The starting design is a nanobody against a DUF2922 domain-containing protein from Lacticaseibacillus.

Target sequence: MNNYVISLVYTNGANVKNTFRISGLTKEITEINALQALQQLPEIGGFVDATGEALFVNPIEADVTQTIKTIYKL

Starting binder: QVQLVESGGGLVQAGDSLRLSCAASGRTSGTDIMAWFRQAPGKEREFVAAILWNGGSTYYADSVRGRFTISKDNAKNTVNLRMNSLKSEDTAIYYCAAYRFPFDDYYNVNKLLDYWGQGTQVTVSS

The two are predicted to dock like this:
Amino acid sequence: MNNYVISLVYTNGANVKNTFRISGLTKEITEINALQALQQLPEIGGFVDATGEALFVNPIEADVTQTIKTIYKL
Amino acid sequence: QVQLVESGGGLVQAGDSLRLSCAASGRTSGTDIMAWFRQAPGKEREFVAAILWNGGSTYYADSVRGRFTISKDNAKNTVNLRMNSLKSEDTAIYYCAAYRFPFDDYYNVNKLLDYWGQGTQVTVSS
Repeated sequence: MNNYVISLVYTNGANVKNTFRISGLTKEITEINALQALQQLPEIGGFVDATGEALFVNPIEADVTQTIKTIYKL
Repeated sequence: QVQLVESGGGLVQAGDSLRLSCAASGRTSGTDIMAWFRQAPGKEREFVAAILWNGGSTYYADSVRGRFTISKDNAKNTVNLRMNSLKSEDTAIYYCAAYRFPFDDYYNVNKLLDYWGQGTQVTVSS
């Protein structure tokens, strides 16, 4: 069972960290696809906080996490 | 191969509420974000609201925060926009959009895939 989560990490214009998290992914995420997603999310536009400040201004990193559950039985 | 069909637009008076729906067909896996955009006459298309398909996090343009609510219905493959306290400046064509990061399609590594509906007109009279 493969369960991948990608976190796209940015700072806003005031250097506050904001993370966009996509879960429920079942296939391996390549470095190229992860970095592409990091660059392209802000192009959708409109991601602002409650005061109207853009959330995803400076791309920082893409974090990919895989969860593996292994079951042993007698 | 997502097809999007908006419905629920119409003519209403300022202060009224209206509910838009976006039916997604052909949707199976891979859609990551559903969004509403709008375009008023003579203006650029602008973001209204978005919802993460997994987890349900929502994002709103400042001009609609507190008045509009985006929601999803996984069983019906629909995304809804409930618009309360409508103003004349909300008059626009409203477009549903779907975004898919091609994490499982190694041929499309350089493209965020986007799909758009035909739009539904919302007119708010004073």

Numbering is sequential along each chain, not by an antibody scheme. The binder's CDR3 sets Phe101 and Phe103 between the target's strands and helix, against Ile22, Ala37 and their hydrophobic neighbours. CDR2 lies beside target Phe20 and Ser23, while the framework meets the target loop around Gly46. All structures and binding changes here are computed predictions, not observations. Each candidate is compared with its parent, the best design so far.

Q: Is binding better after Tyr99Leu and Lys111Ile, or not?

A: Not. It is predicted to be far worse. In the parent, Tyr99 rests on target Ile44, and Lys111 grazes target Gln36 and Gln40. The candidate cannot be placed reliably, so its contacts offer no explanation. The parent stays.

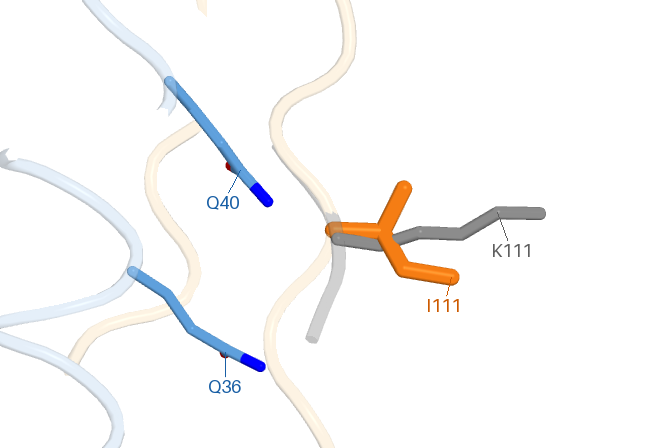
Lys111Ile near target Gln36 and Gln40, with the old side chain gray, the new orange and target residues blue. Each close-up shows one of several predicted models, with close polar atoms joined by dashes; some don't hold up in repeat predictions, and the text doesn't count them.

Q: Do Phe101Trp and Lys111Val bring about stronger binding than the parent's?

A: No; predicted binding roughly matches it, and neither is kept. Trp101 retains its predecessor's contacts, reaches target Phe20 and hydrogen-bonds to target Gln40, while Val111 remains peripheral. Binder Phe103, however, loses target Ile22 and its bond to Asn33, perhaps cancelling the gains.

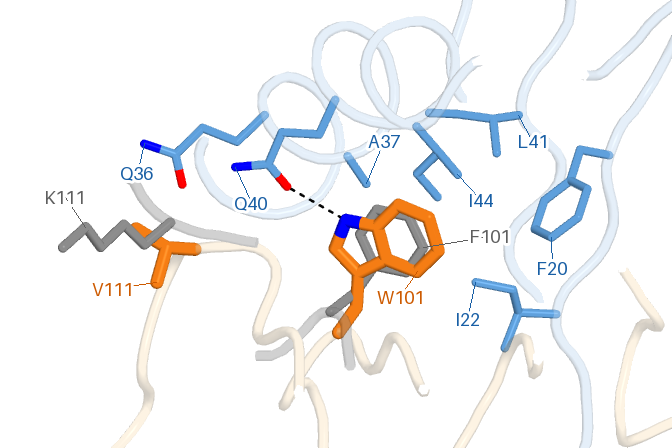
Phe101Trp and Lys111Val near target Phe20, Ile22, Ala37, Gln40 and Leu41.

Q: If I may ask, does Tyr106Lys reduce the binder's hold on the target?

A: No, the modelled hold is essentially unaffected. A hydrogen bond to the backbone of target Glu28 becomes a salt bridge with that residue, and contact with target Thr30 persists. The trade seems even, and Tyr106 stays.

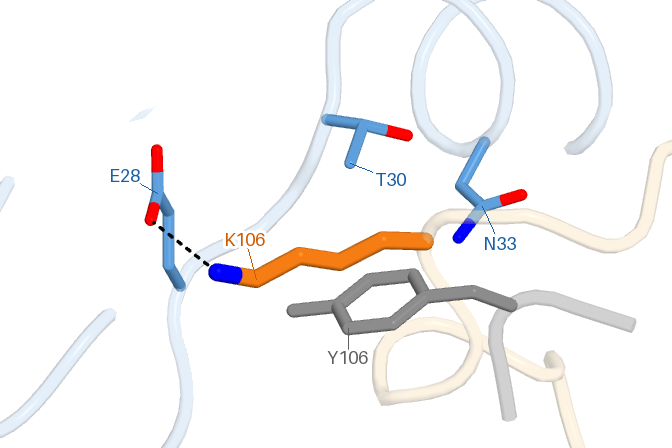
Tyr106Lys beside target Glu28, Thr30 and Asn33.

Q: In which direction do Tyr99Phe and Asn110Gly push binding?

A: Upward, by prediction, and both are carried forward. Phe99 still rests on target Ile44, suggesting the hydroxyl is dispensable. Gly110 keeps the backbone hydrogen bond to target Gln40 and adds others to Asn33 and Gln36, perhaps because glycine lets the loop approach the helix. Neither mutation can be credited alone.

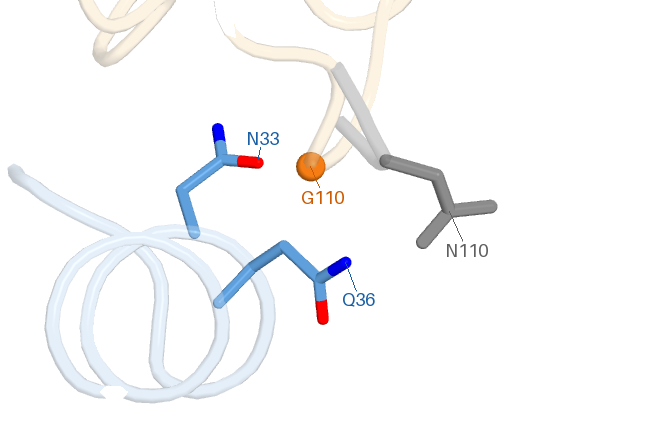
Asn110Gly beside target Asn33 and Gln36.

Q: Is Leu52Asp harmful or helpful?

A: Helpful, the prediction says, and it joins the parent. Leu52 leans on target Phe20, whereas Asp52 meets target Ile22 and hydrogen-bonds to both the backbone and side chain of Ser23. This stretch of strand seems to suit a short polar partner. The binder also shifts, bringing its framework Phe37 onto target Gly46 and Phe47.

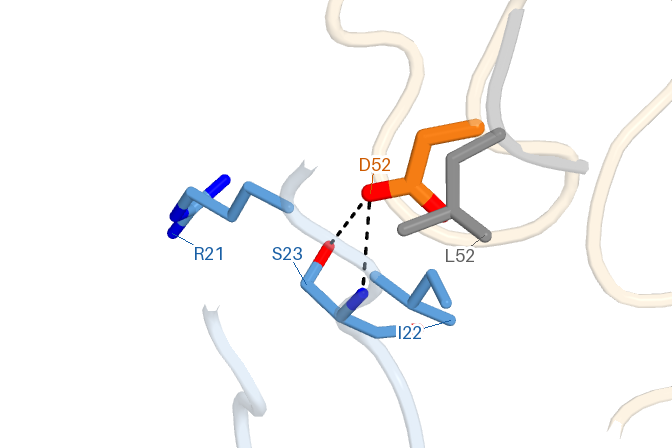
Leu52Asp near target Arg21, Ile22 and Ser23, with the old binder laid onto the new pose.

Q: Could you give your verdict on Gly55Ser and Gly110Leu: a help, a hindrance, or neither?

A: A large predicted hindrance, so both are dropped. Ser55 turns a faint contact with target Ser23 into a hydrogen bond. Leu110 keeps the backbone bond to target Gln40 and presses against Asn33, Gln36 and Ala37. Binder Asp52 loses target Ile22, but the contacts do not clearly explain so large a decline.

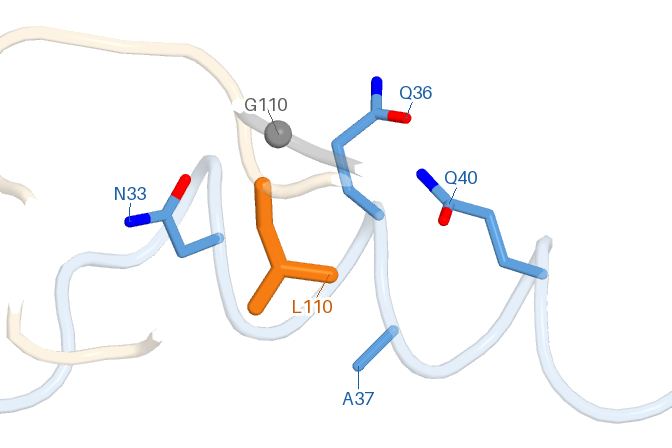
Gly110Leu beside target Asn33, Gln36, Ala37 and Gln40.

Q: Is binding better after Asp32Ser and Asp104His, or not?

A: Not. Computed binding is much worse, and both aspartates stay. Ser32 only brushes target Ile22, which Asp32 sits against, and His104 gives up the salt bridge to target Lys27. Losing that charge pair plausibly matters, though its effect is not isolated.

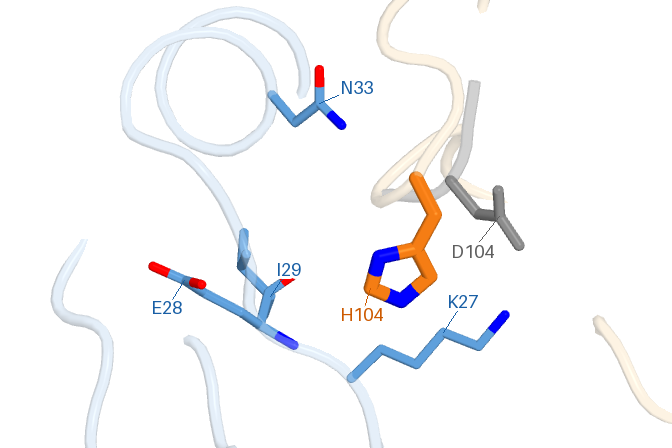
Asp104His near target Lys27, Glu28, Ile29 and Asn33.

Q: Do Gly55Ser, Phe99Tyr and Leu112Val bring about stronger binding?

A: No, predicted binding weakens sharply, and the parent stands. Its Gly55 skims target Ser23, its Phe99 covers target Ile44 and Phe47, and its Leu112 meets target Gln40, Leu41 and Ile44. A shorter valine and an added hydroxyl might suit this largely nonpolar patch poorly, but no dependable arrangement emerges to show it.

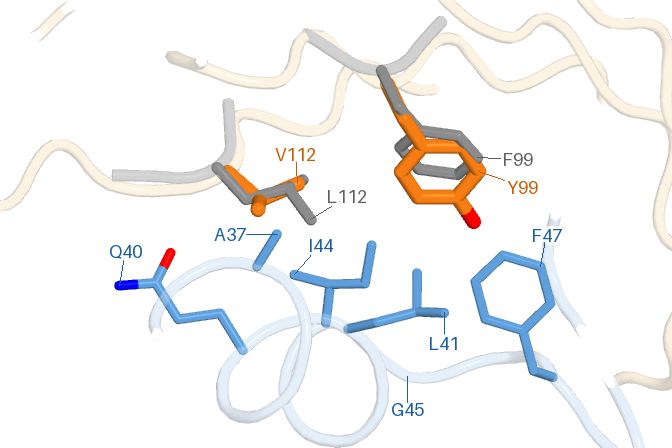
Leu112Val and Phe99Tyr near target Gln40, Leu41, Ile44 and Phe47.

Q: Forgive my asking, but do Pro102Ala and Gly110Ser reduce the binder's hold?

A: Yes, the modelled hold is reduced, and neither is kept. Ala102 loses proline's contact with target Gln36 and Ala37, and Ser110 loses the backbone bond to target Gln40. Either could loosen CDR3 from the helix.

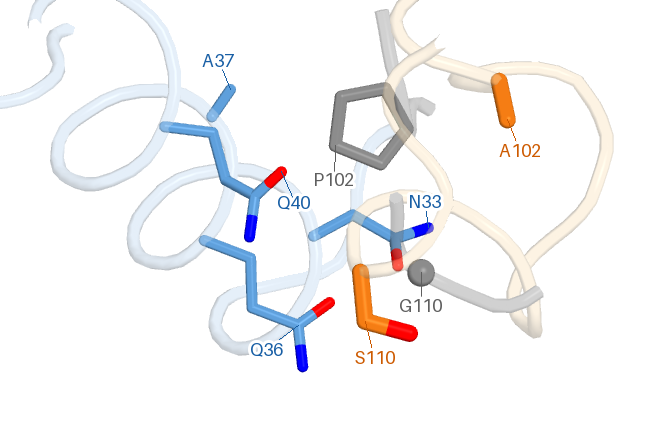
Gly110Ser and Pro102Ala beside target Asn33, Gln36, Ala37 and Gln40.

Q: In which direction do Phe101Asp and Phe103Leu push binding?

A: Steeply downward, as computed, so both rings stay. In the parent they together cover target Ile6, Leu8, Ile22, Leu25, Ile29, Ala37 and Leu41. The candidate's placement is uncertain, but burying a charge there while shrinking the other side chain is probably costly.

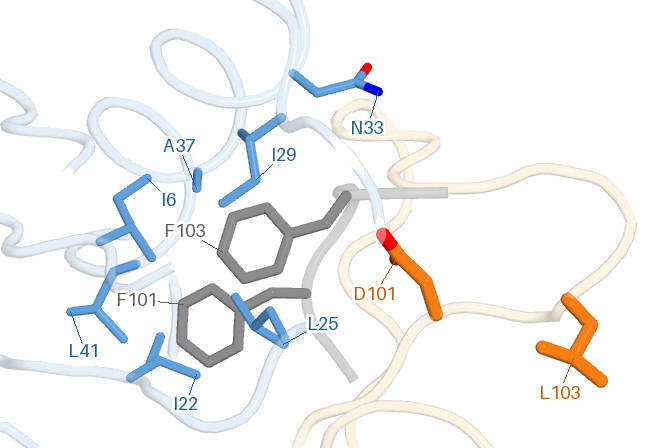
Phe103Leu and Phe101Asp, laid onto the parent's pose, near target Ile6, Ile22, Leu25, Ala37 and Leu41.

Q: Is Asp52Trp harmful or helpful?

A: Very harmful, by prediction, and Asp52 stays. Tryptophan spreads onto target Gly24 and Leu25 and still bonds to the backbone of Ser23, but no longer to its side chain. Binder Phe47 also loses a backbone bond to target Val48, suggesting that bulk here disturbs the wider fit.

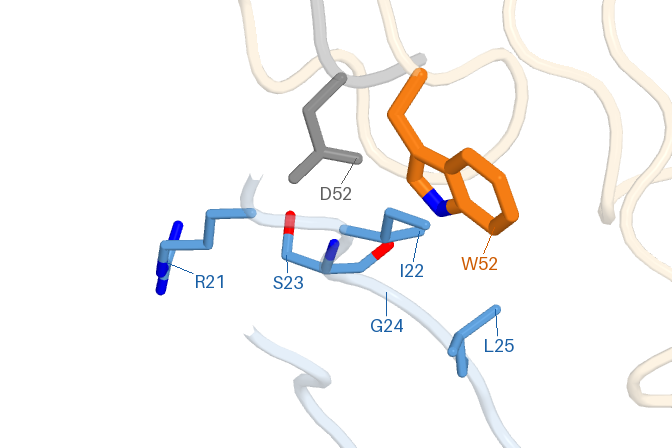
Asp52Trp along target Arg21 to Leu25.

Q: What is your verdict on Tyr106Ser and Asp114Lys: a help, a hindrance, or neither?

A: A predicted help, and both enter the parent. Position 106 now has no lasting target contact with either side chain. Lys114 lies against target Ile44, which Asp114 scarcely reaches, and binder Phe37 joins it there. Lysine may also suit nearby target Glu43 better, although no salt bridge appears and the two mutations are not separated.

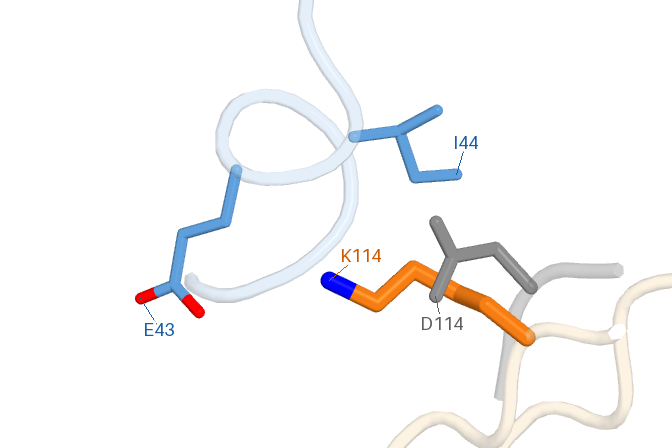
Asp114Lys beside target Glu43 and Ile44.

Q: Is binding better after Phe99Lys and Gly110Asp, or not?

A: Not. It is expected to be far worse, and both are discarded. Lys99 still touches target Ile44 and adds a hydrogen bond to Gln40, but binder residues 110 and 112 lose their backbone bonds to that glutamine. Binder Phe103 loses its bond to target Asn33 too. The new charges may unseat the loop.

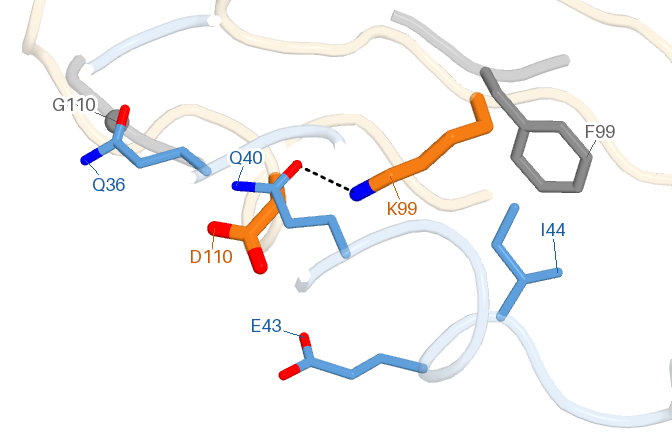
Phe99Lys and Gly110Asp near target Gln36, Gln40, Glu43 and Ile44.

Q: Do Ala50Thr and Gly110Asn bring about stronger binding?

A: No; computed binding is about level, so the parent stays. Unlike alanine, Thr50 reaches target Phe20 and Phe47, and Asn110 preserves the backbone bond to target Gln40. Binder Phe103 slips off target Ile29, possibly offsetting the gain.

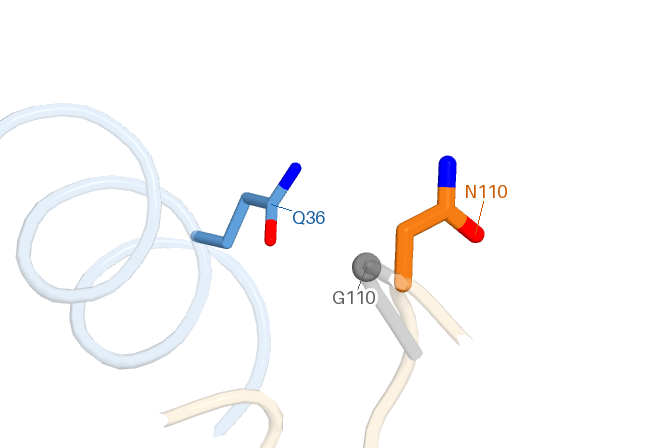
Gly110Asn beside target Gln36.

Q: May I ask whether Ala50Thr, Asp52Ser and Tyr107Gly reduce the binder's hold?

A: No, the predicted hold becomes firmer, and all three are kept. Thr50 again gains target Phe20 and Phe47, while position 107 has no consistent contact before or after. Ser52 keeps only the backbone one of aspartate's bonds to target Ser23, but binder Gly55 and Ser57 now bond to that serine too. A smaller residue may let CDR2 settle against the strand, though the credit cannot be divided.

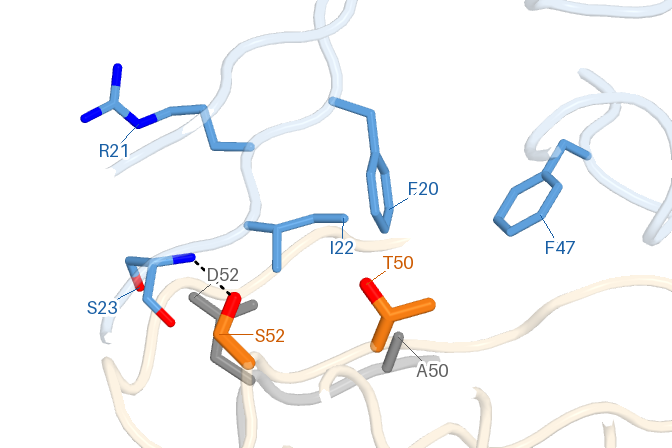
Asp52Ser and Ala50Thr near target Phe20, Ile22, Ser23 and Phe47.

Q: In which direction do Ser52Tyr and Asn54Ser push binding?

A: Far downward, as modelled, and neither is adopted. Tyr52 covers target Ile22, Gly24 and Leu25 but gives up the bond to Ser23, as does binder Gly55. Ser54 loses asparagine's contact with target Gly24. As with tryptophan, a large ring at 52 seems to cost more than it adds.

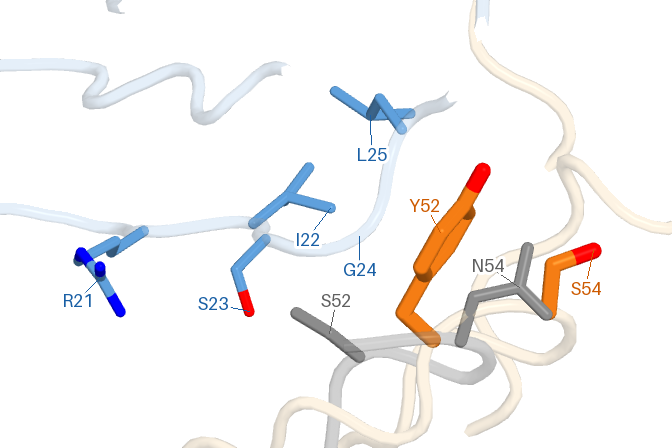
Ser52Tyr and Asn54Ser along target Arg21 to Leu25.

Q: Is Phe103Tyr harmful or helpful?

A: Harmful, according to the prediction, so Phe103 stays. Tyrosine keeps target Ile6, Leu25 and the backbone bond to Asn33, but trades target Ile22 and Ala37 for Ile29. Its hydroxyl probably fits poorly in this hydrophobic pocket.

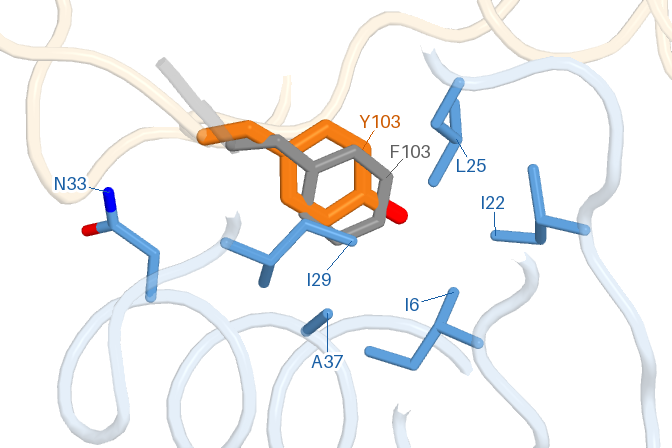
Phe103Tyr among target Ile6, Ile22, Leu25, Ile29, Asn33 and Ala37.

Q: Which design comes out best overall?

A: The one carrying Ala50Thr, Leu52Ser, Tyr99Phe, Tyr106Ser, Tyr107Gly, Asn110Gly and Asp114Lys. It is predicted to bind far better than the start, with a confidently modelled interface.

Final binder: QVQLVESGGGLVQAGDSLRLSCAASGRTSGTDIMAWFRQAPGKEREFVATISWNGGSTYYADSVRGRFTISKDNAKNTVNLRMNSLKSEDTAIYYCAAFRFPFDDSGNVGKLLKYWGQGTQVTVSS

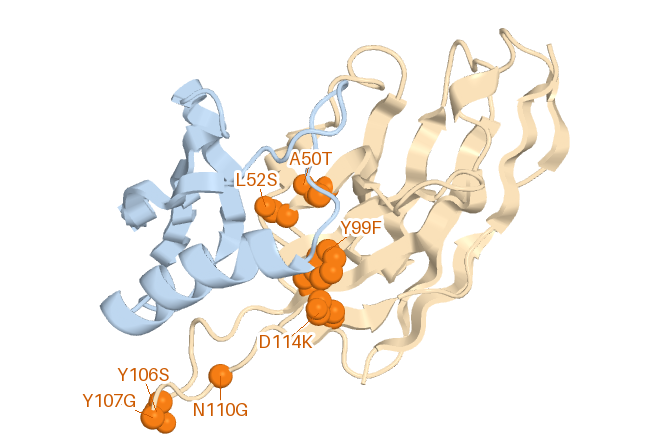
The final complex, with the target pale blue, the binder pale orange and side chains that differ from the start as orange spheres.

Q: What does this target want from a binder?

A: The predictions favor aromatic side chains at binder positions 101 and 103, in the hydrophobic pocket around target Ile22 and Ala37. Tryptophan appears tolerated at 101, while 103 prefers phenylalanine to tyrosine. They also favor covering target Ile44 with binder Phe99, Leu112 and Phe37, and pairing binder Asp104 with target Lys27. In CDR2, position 52 does best when small and polar, hydrogen-bonding to target Ser23, with binder Thr50 against target Phe20 and Phe47.

The predictions argue against bulky rings at 52 and, less certainly, against charges at 99 or 101 and the loss of Pro102. Glycine or asparagine suits 110, whereas leucine, serine and aspartate there appear only in poorer candidates. Most of these preferences come from combined mutations, so those at 52 and 103, tested singly, are the best supported.